The target is an alpha/beta fold hydrolase from Actinomycetes, possibly a single domain of it.

Target sequence: MRQRLGRVVSADGTVLAYASAGTGRPLVYVMGWLTHLELGWELPAERALYEALAQGCRLVRYDRAGCGLSPAVDRPASLAFELEQLAAVTASLDEPFDLMGTSMGAPVAAAWAAAHPDTVRRLVLYGGWVRGAELSPPRRP

Starting minibinder: QTRVIRVPGAVVIIKETPDPFRDFIRAVADFLESEDTDPRPKIILFKDEDDDDDDEYLFVILFDLSR

The two are predicted to dock like this:
Amino acid sequence: MRQRLGRVVSADGTVLAYASAGTGRPLVYVMGWLTHLELGWELPAERALYEALAQGCRLVRYDRAGCGLSPAVDRPASLAFELEQLAAVTASLDEPFDLMGTSMGAPVAAAWAAAHPDTVRRLVLYGGWVRGAELSPPRRP
Amino acid sequence: QTRVIRVPGAVVIIKETPDPFRDFIRAVADFLESEDTDPRPKIILFKDEDDDDDDEYLFVILFDLSR
Repeated sequence: MRQRLGRVVSADGTVLAYASAGTGRPLVYVMGWLTHLELGWELPAERALYEALAQGCRLVRYDRAGCGLSPAVDRPASLAFELEQLAAVTASLDEPFDLMGTSMGAPVAAAWAAAHPDTVRRLVLYGGWVRGAELSPPRRP
Repeated sequence: QTRVIRVPGAVVIIKETPDPFRDFIRAVADFLESEDTDPRPKIILFKDEDDDDDDEYLFVILFDLSR
């Protein structure tokens, strides 16, 4: 499977690179920090995730401003800026889309779904590995 | 190796599995393809069944926001 690269320009002129793989209902994946669309596609574990997700949908990923293929801008990181970037990536979508977020991308995805519930069909928040003690005290058999 | 806990606001699923990451991927894909629209969030915790020393879980939260 191949990813297709593109770019969009947000309302403030920020240029964002995105990648699309697969076909069908859009799944927009808000990734964590330090991404690179092309280098990430070359990592076996990441590639396996993206190809599996793209089997039933059109997976859309993007490099946030200042990461990977997206040029840096003179604008501090903030949730508002993250939401403007997501707005630019999703602006061409003319149907409700699925939304997934991981790491620092999870709060962005959650905030988007709360602010624009009519645009999001299903929301997936992936937290990575957590310890059982942080969820509840473990019980040993 | 699956436990399901139903509470008023959510469904919590705890799965012991030989491959937590593969099962996570499958669970997300199945959720996105599913016609089932349970309004309660699903919280799934995957634990490697071969890891006796670590009490670590891979977790995901699934929300169906459609009507």

All structures and binding outcomes here are computed predictions, not measurements.

F24→M, E33→Q and F59→A in the binder, compared with the starting design, produce tighter predicted binding. In the helix, M24 still meets target Y126, and Q33 stays peripheral. On the fourth strand, A59 keeps the backbone hydrogen bonds to target G127 and G128 and the contact with V130. These similar contacts do not explain the gain. All three changes enter the working design.

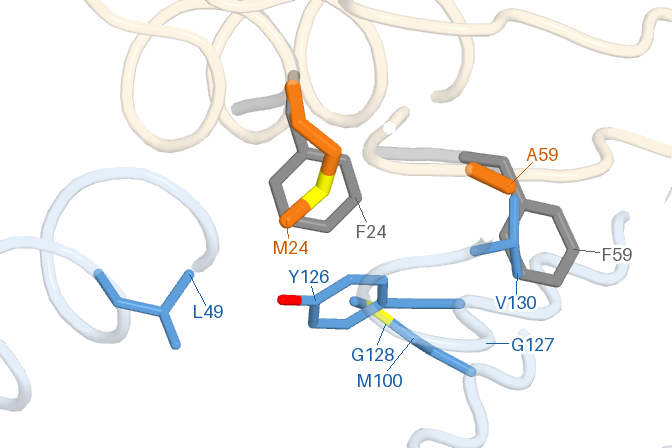
F59→A and F24→M near target Y126, G127, G128 and V130, with old side chains gray, new ones orange and target residues blue. Each close-up shows one of several predicted models, with close polar atoms joined by dashes; the discussion ignores those that don't recur across predictions.

With M24→F, A59→G and F63→H applied, predicted binding is maintained. Both strand positions keep their backbone bonds, but G59 loses target V130 and H63 no longer nestles against target L123 and L125. New contacts, including a salt bridge from binder E56 to target R131, may compensate. The working design stands.

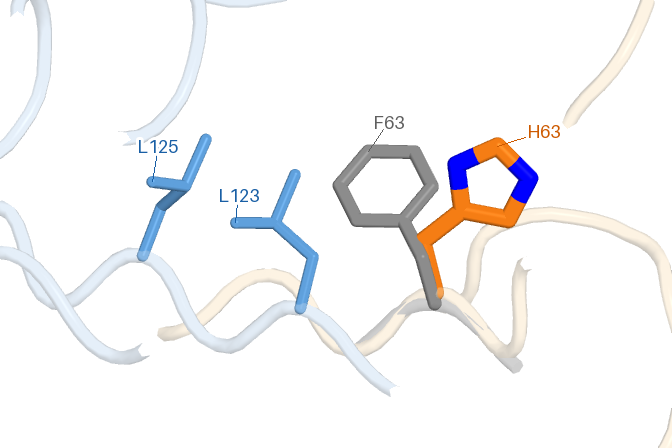
F63→H beside target L123 and L125.

The binder is altered by A59→L, L62→M and F63→V. Its modelled grip stays about as it was. L59 and M62 preserve contact with target V130 and V124 respectively, while V63 retains only its backbone bond to target L123. Backbone pairing may explain this strand's tolerance. Nothing is kept.

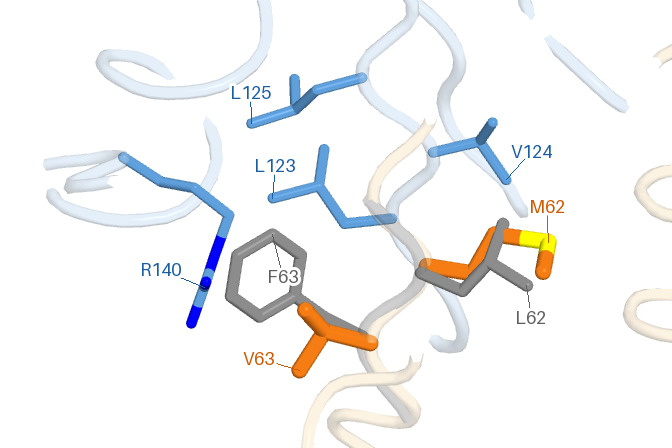
F63→V and L62→M with target L123, V124 and L125.

In silico, Q33→P, L45→A and E56→D should lower affinity. A45, on the third strand, no longer reaches target L135, and the shorter D56, on the fourth, only grazes target W129. Binder A59 also loses its bond to target G127. Reduced packing or proline in the helix could be responsible, and the changes are dropped.

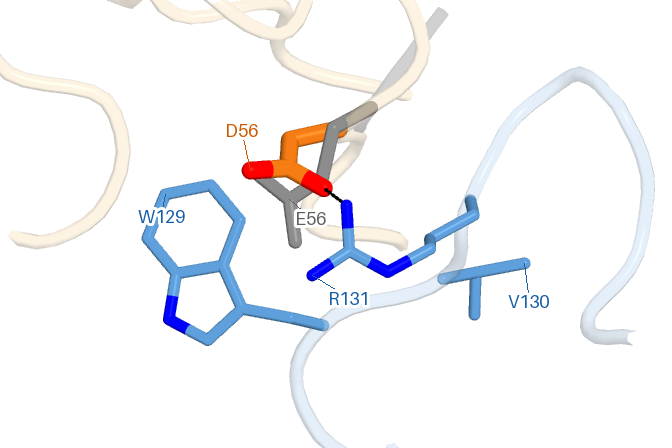
E56→D near target W129, V130 and R131.

E56→L with S66→T probably makes no difference to computed binding. Leucine keeps target W129 and adds R131, which binder D55 now touches too. Near the binder's end, T66 preserves the backbone bond to target R121. The added contacts bring no evident benefit, so the working design stays.

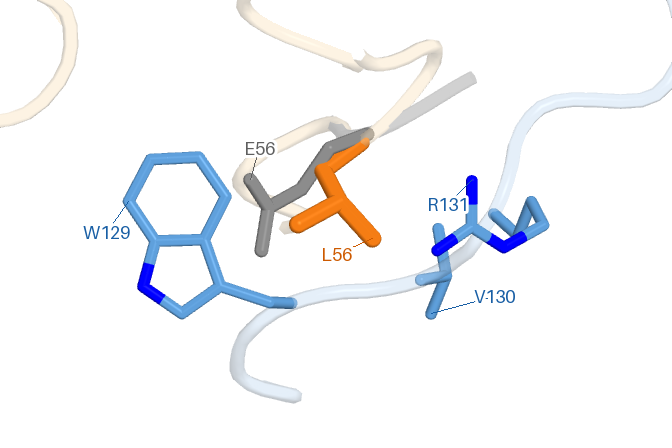
E56→L near target W129, V130 and R131.

I'd call L32→I, L58→F and L65→Q a heavy loser for predicted binding. I32 keeps the helix against target L27 and D98, but F58 on the fourth strand loses target G128, and polar Q65 in the tail gives up target V120. Binder P20 and M24 also leave target W129 and Y126. Disturbed hydrophobic packing is a plausible cause, and the set is discarded.

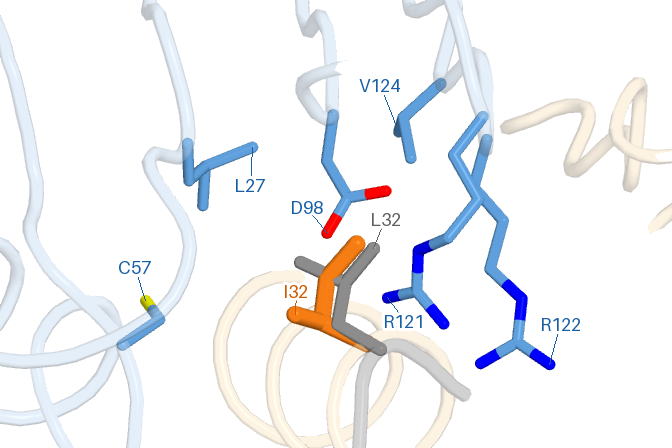
L32→I among target L27, C57, D98, R121 and R122.

Against the working design, E56→D and D64→R produce looser predicted binding. D56 again makes scant contact with target W129. Further along the strand, the salt bridge from D64 to target R122 gives way to neighbouring positive charges, which probably repel. Either change could contribute, and neither is kept.

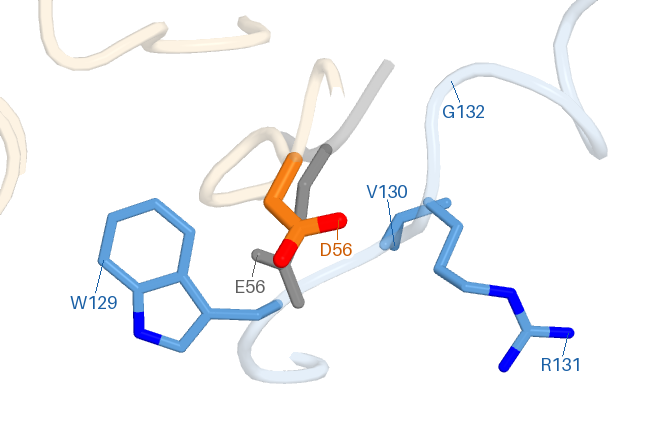
E56→D alongside target W129 through G132.

With E56→Y and V60→K applied, modelled binding is greatly reduced. The binder adopts a different pose. Position 56 loses target W129, and position 60 loses its light contact with target V124, L125 and Y126. A lysine may be hard to accommodate beside that nonpolar stretch, though this step does not isolate it. Both changes are dropped.

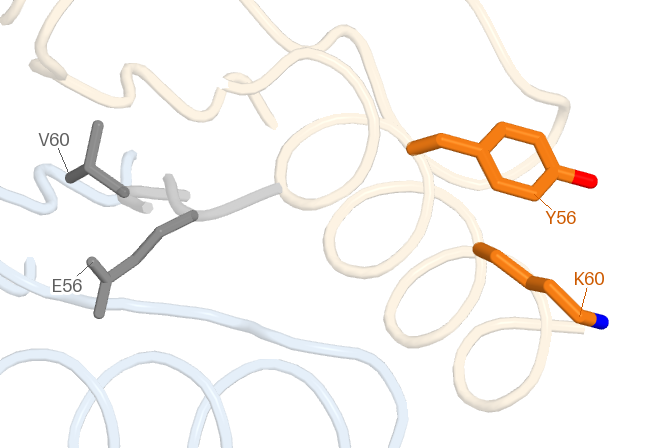
E56→Y and V60→K, with the old binder overlaid on the new pose.

The binder is altered by F21→E, S34→P and F63→Y. Its predicted grip is thereby loosened. Helix position 21 trades faint contact with target L49 and Y126 for a brush with W129. In the following loop, proline loses serine's hydrogen bonds to target R122. Y63 keeps phenylalanine's contacts, which points tentatively to the other two changes. The working design stands.

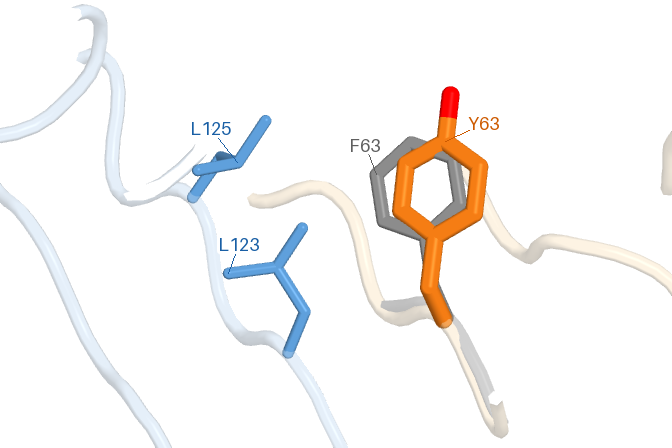
F63→Y beside target L123 and L125.

In silico, E56→F and L58→F should lower affinity. F56 touches target R131 as well as W129, but F58 holds only W129, where leucine also reaches target Y126 and G128. Binder P20 loses target W129, as in the earlier step containing F58, suggesting that the ring fits poorly here. Neither change is kept.

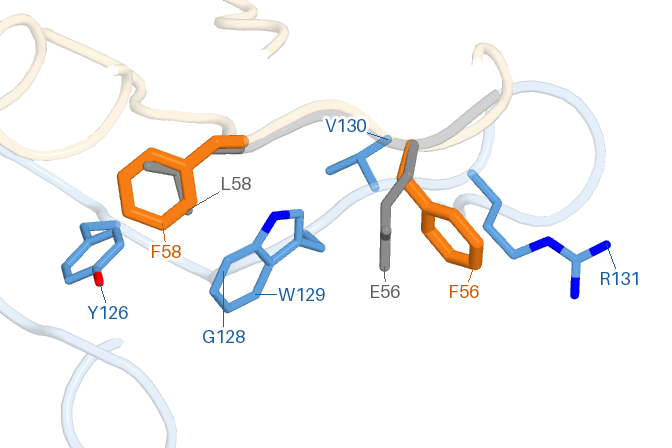
L58→F and E56→F with target Y126, G128, W129 and R131.

E56→L with I61→T is predicted to improve binding. L56 again adds target R131 to its W129 contact. Mid-strand, T61 keeps the backbone bond to target L125 and newly touches P138, while binder Y57 loses target G132. Since E56→L is neutral alongside S66→T, threonine or the combination may supply the gain. Both join the working design.

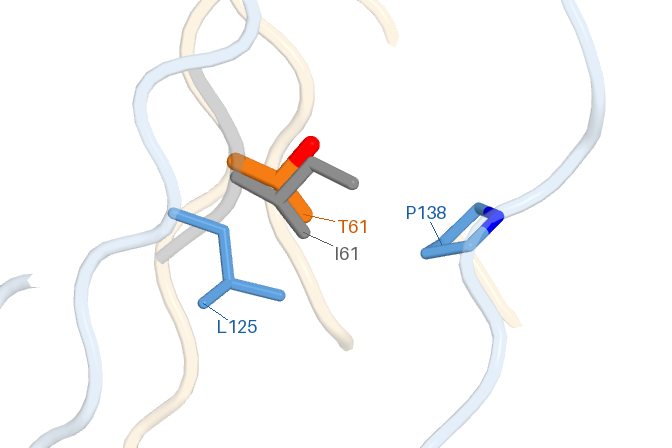
I61→T with target L125 and P138.

I'd call V12→I, K47→R and S66→T neutral for predicted binding. Positions 12 and 47, on the second and third strands, make no lasting target contact before or after. T66 loses the backbone bond to target R121 at no apparent net cost. These conservative changes are not adopted.

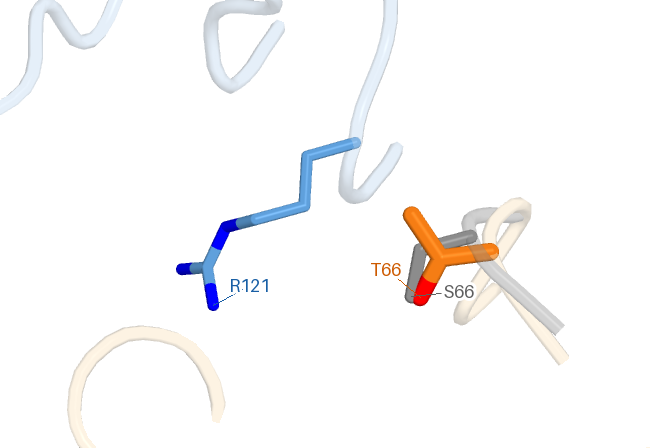
S66→T beside target R121.

Compared with the working design, F46→Y, L62→I and S66→M produce far looser predicted binding. Y46 still only skims target W129, and I62 still meets target V124. M66 adds target P96, D118 and V120, but binder F31 loses target V124. The contacts do not clearly explain so large a drop, and the set is discarded.

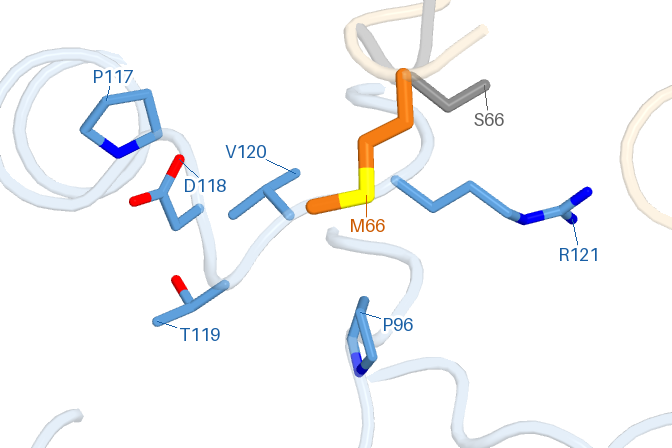
S66→M among target P96, D118, V120 and R121.

With L45→E, Y57→L and L65→K applied, binding is expected to be sharply reduced. E45 loses target L135, and L57 bonds to the backbone of target W129 instead of V130, suggesting distorted strand pairing. K65 keeps target V120 but loses L123. Charges probably suit the two former leucine sites poorly. Nothing carries forward.

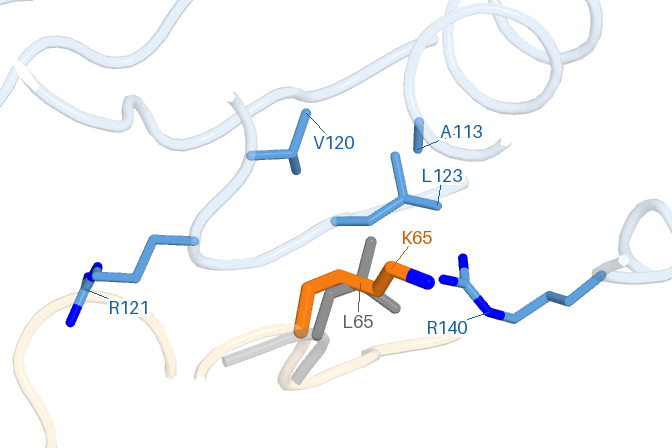
L65→K near target V120, R121 and L123.

The binder is altered by F63→Y and S66→Y. Its modelled grip is loosened severely. The pose shifts, and Y66 lies against target A113 and A114 instead of bonding to R121. Position 63 loses target L123 and L125, backbone bond included. Because Y63 keeps those contacts in an earlier step, the bulky tail residue is the likelier cause. The pair is dropped.

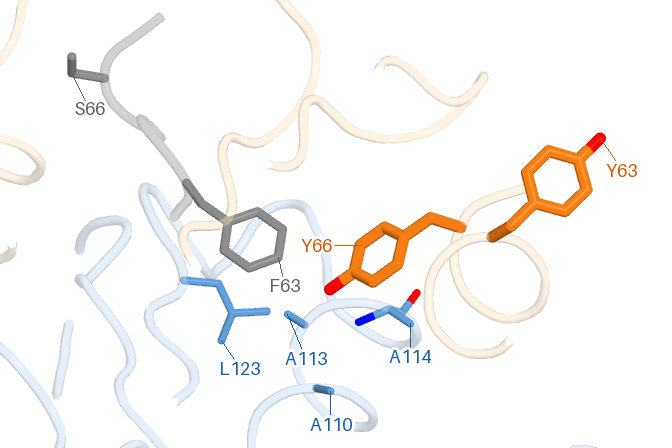
F63→Y and S66→Y near target A113, A114 and L123, with the old binder overlaid on the new pose.

In silico, M24→F, D55→Q and S66→W should lower affinity. In a different pose, F24 adds target M100 and V130, but loop residue Q55 loses aspartate's hydrogen bonds to target G132. W66 exchanges the bond to target R121 for contact with P117. Losing anchors at both ends of the fourth strand may outweigh the new packing. The working design stands.

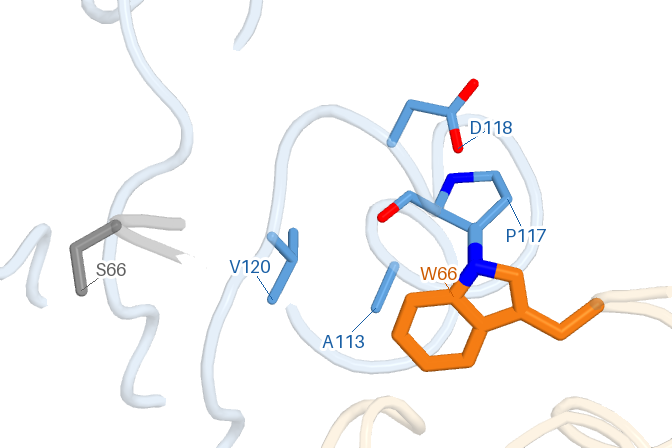
S66→W near target P117, D118 and V120, with the old binder overlaid on the new pose.

R3→E, R40→T and F63→Y probably improve binding, as modelled. Position 3, on the first strand, and position 40, in a loop, have no persistent target contact either way. Y63 keeps target L123 and L125, reaches P141, and hydrogen bonds to the backbone of target R139, which phenylalanine's side chain cannot do. That bond may help, as may removing two positive charges. All three enter the working design.

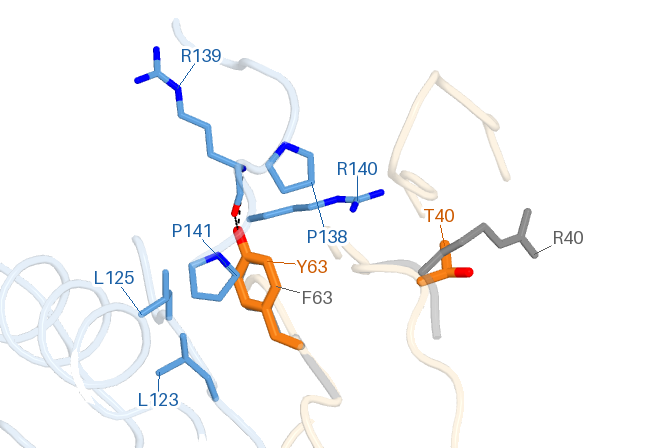
F63→Y and R40→T, with target L123, L125, R139 and P141.

I'd call L58→G with D64→H a loser for predicted binding. Glycine gives up leucine's close fit against target Y126, G128 and W129, and histidine replaces the salt bridge to target R122 with a hydrogen bond. The pose shifts, taking binder P20 off target W129 and binder L45 off target L135. Either change could matter, and neither is kept.

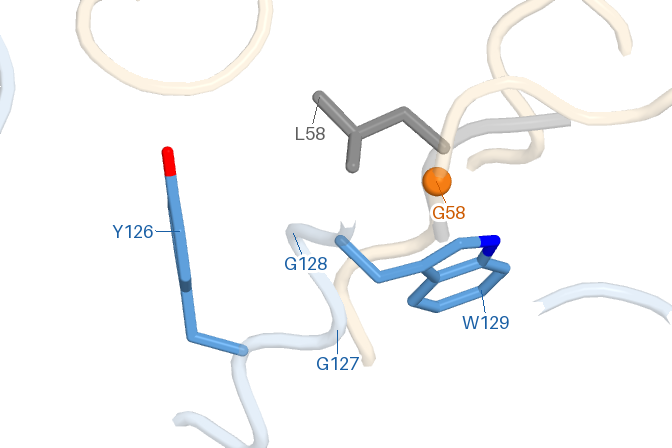
L58→G alongside target Y126 through W129.

Relative to the working design, L32→N, D55→N and L65→I produce far looser predicted binding. Beforehand, L32 rests against target L27 and D98, D55 bonds to target G132, and L65 meets target V120. Afterwards the binder cannot be placed reliably, so its contacts are unknown. A polar residue at binder position 32 is one possible cause. The changes are discarded.

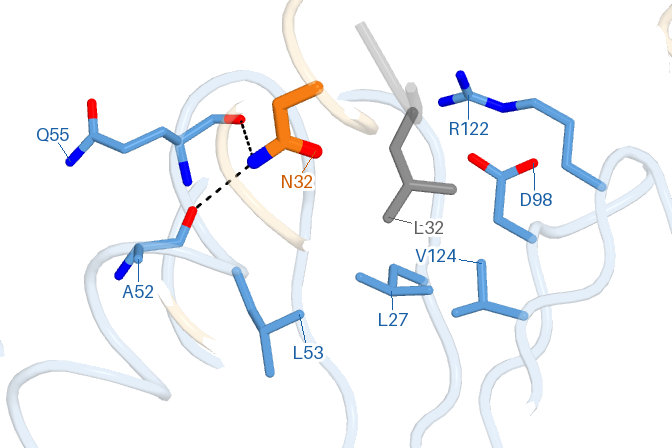
L32→N with target L27, L53, D98 and R122.

The best design carries R3→E, F24→M, E33→Q, R40→T, E56→L, F59→A, I61→T and F63→Y. It is predicted to bind far better than the start, through a confidently modelled interface.

Final sequence: QTEVIRVPGAVVIIKETPDPFRDMIRAVADFLQSEDTDPTPKIILFKDEDDDDDDLYLAVTLYDLSR

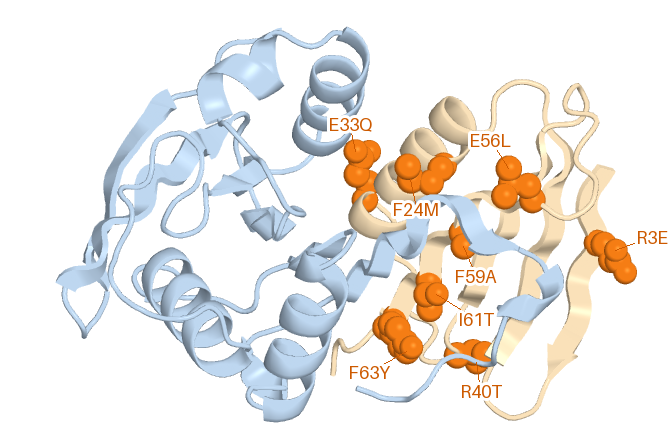
The final complex, with the target pale blue, the binder pale orange and side chains that differ from the start as orange spheres.

The predictions favor a binder whose residues 55 to 66 pair, backbone to backbone, with the target stretch from G132 back to R121. Since every step combines changes, individual preferences are inferences. Along this binder segment, they point to aspartate at 55 for target G132, leucines at 56 and 58 around target W129, threonine at 61, aspartate at 64 for target R122, and leucine at 65 for target V120. Alanine suffices at binder position 59. Position 63 is tolerant, but tyrosine can add a bond to target R139 when the pose holds.

Elsewhere, the predictions favor a nonpolar helix face, with binder P20, M24, I25, V28, F31 and L32 covering target W129, Y126, L49, L53, V124 and L27. They also favor serine at binder position 34 for target R122, and leucine at 45 for target L135.

In the binder, they argue against proline at 33 or 34, aspartate at 56, phenylalanine or glycine at 58, lysine at 60, losing the acid at 64, and polar replacements for L32, L45 or L65. Position 66 is best kept small: bulky residues there find new target contacts, yet every design carrying one is predicted to bind less well.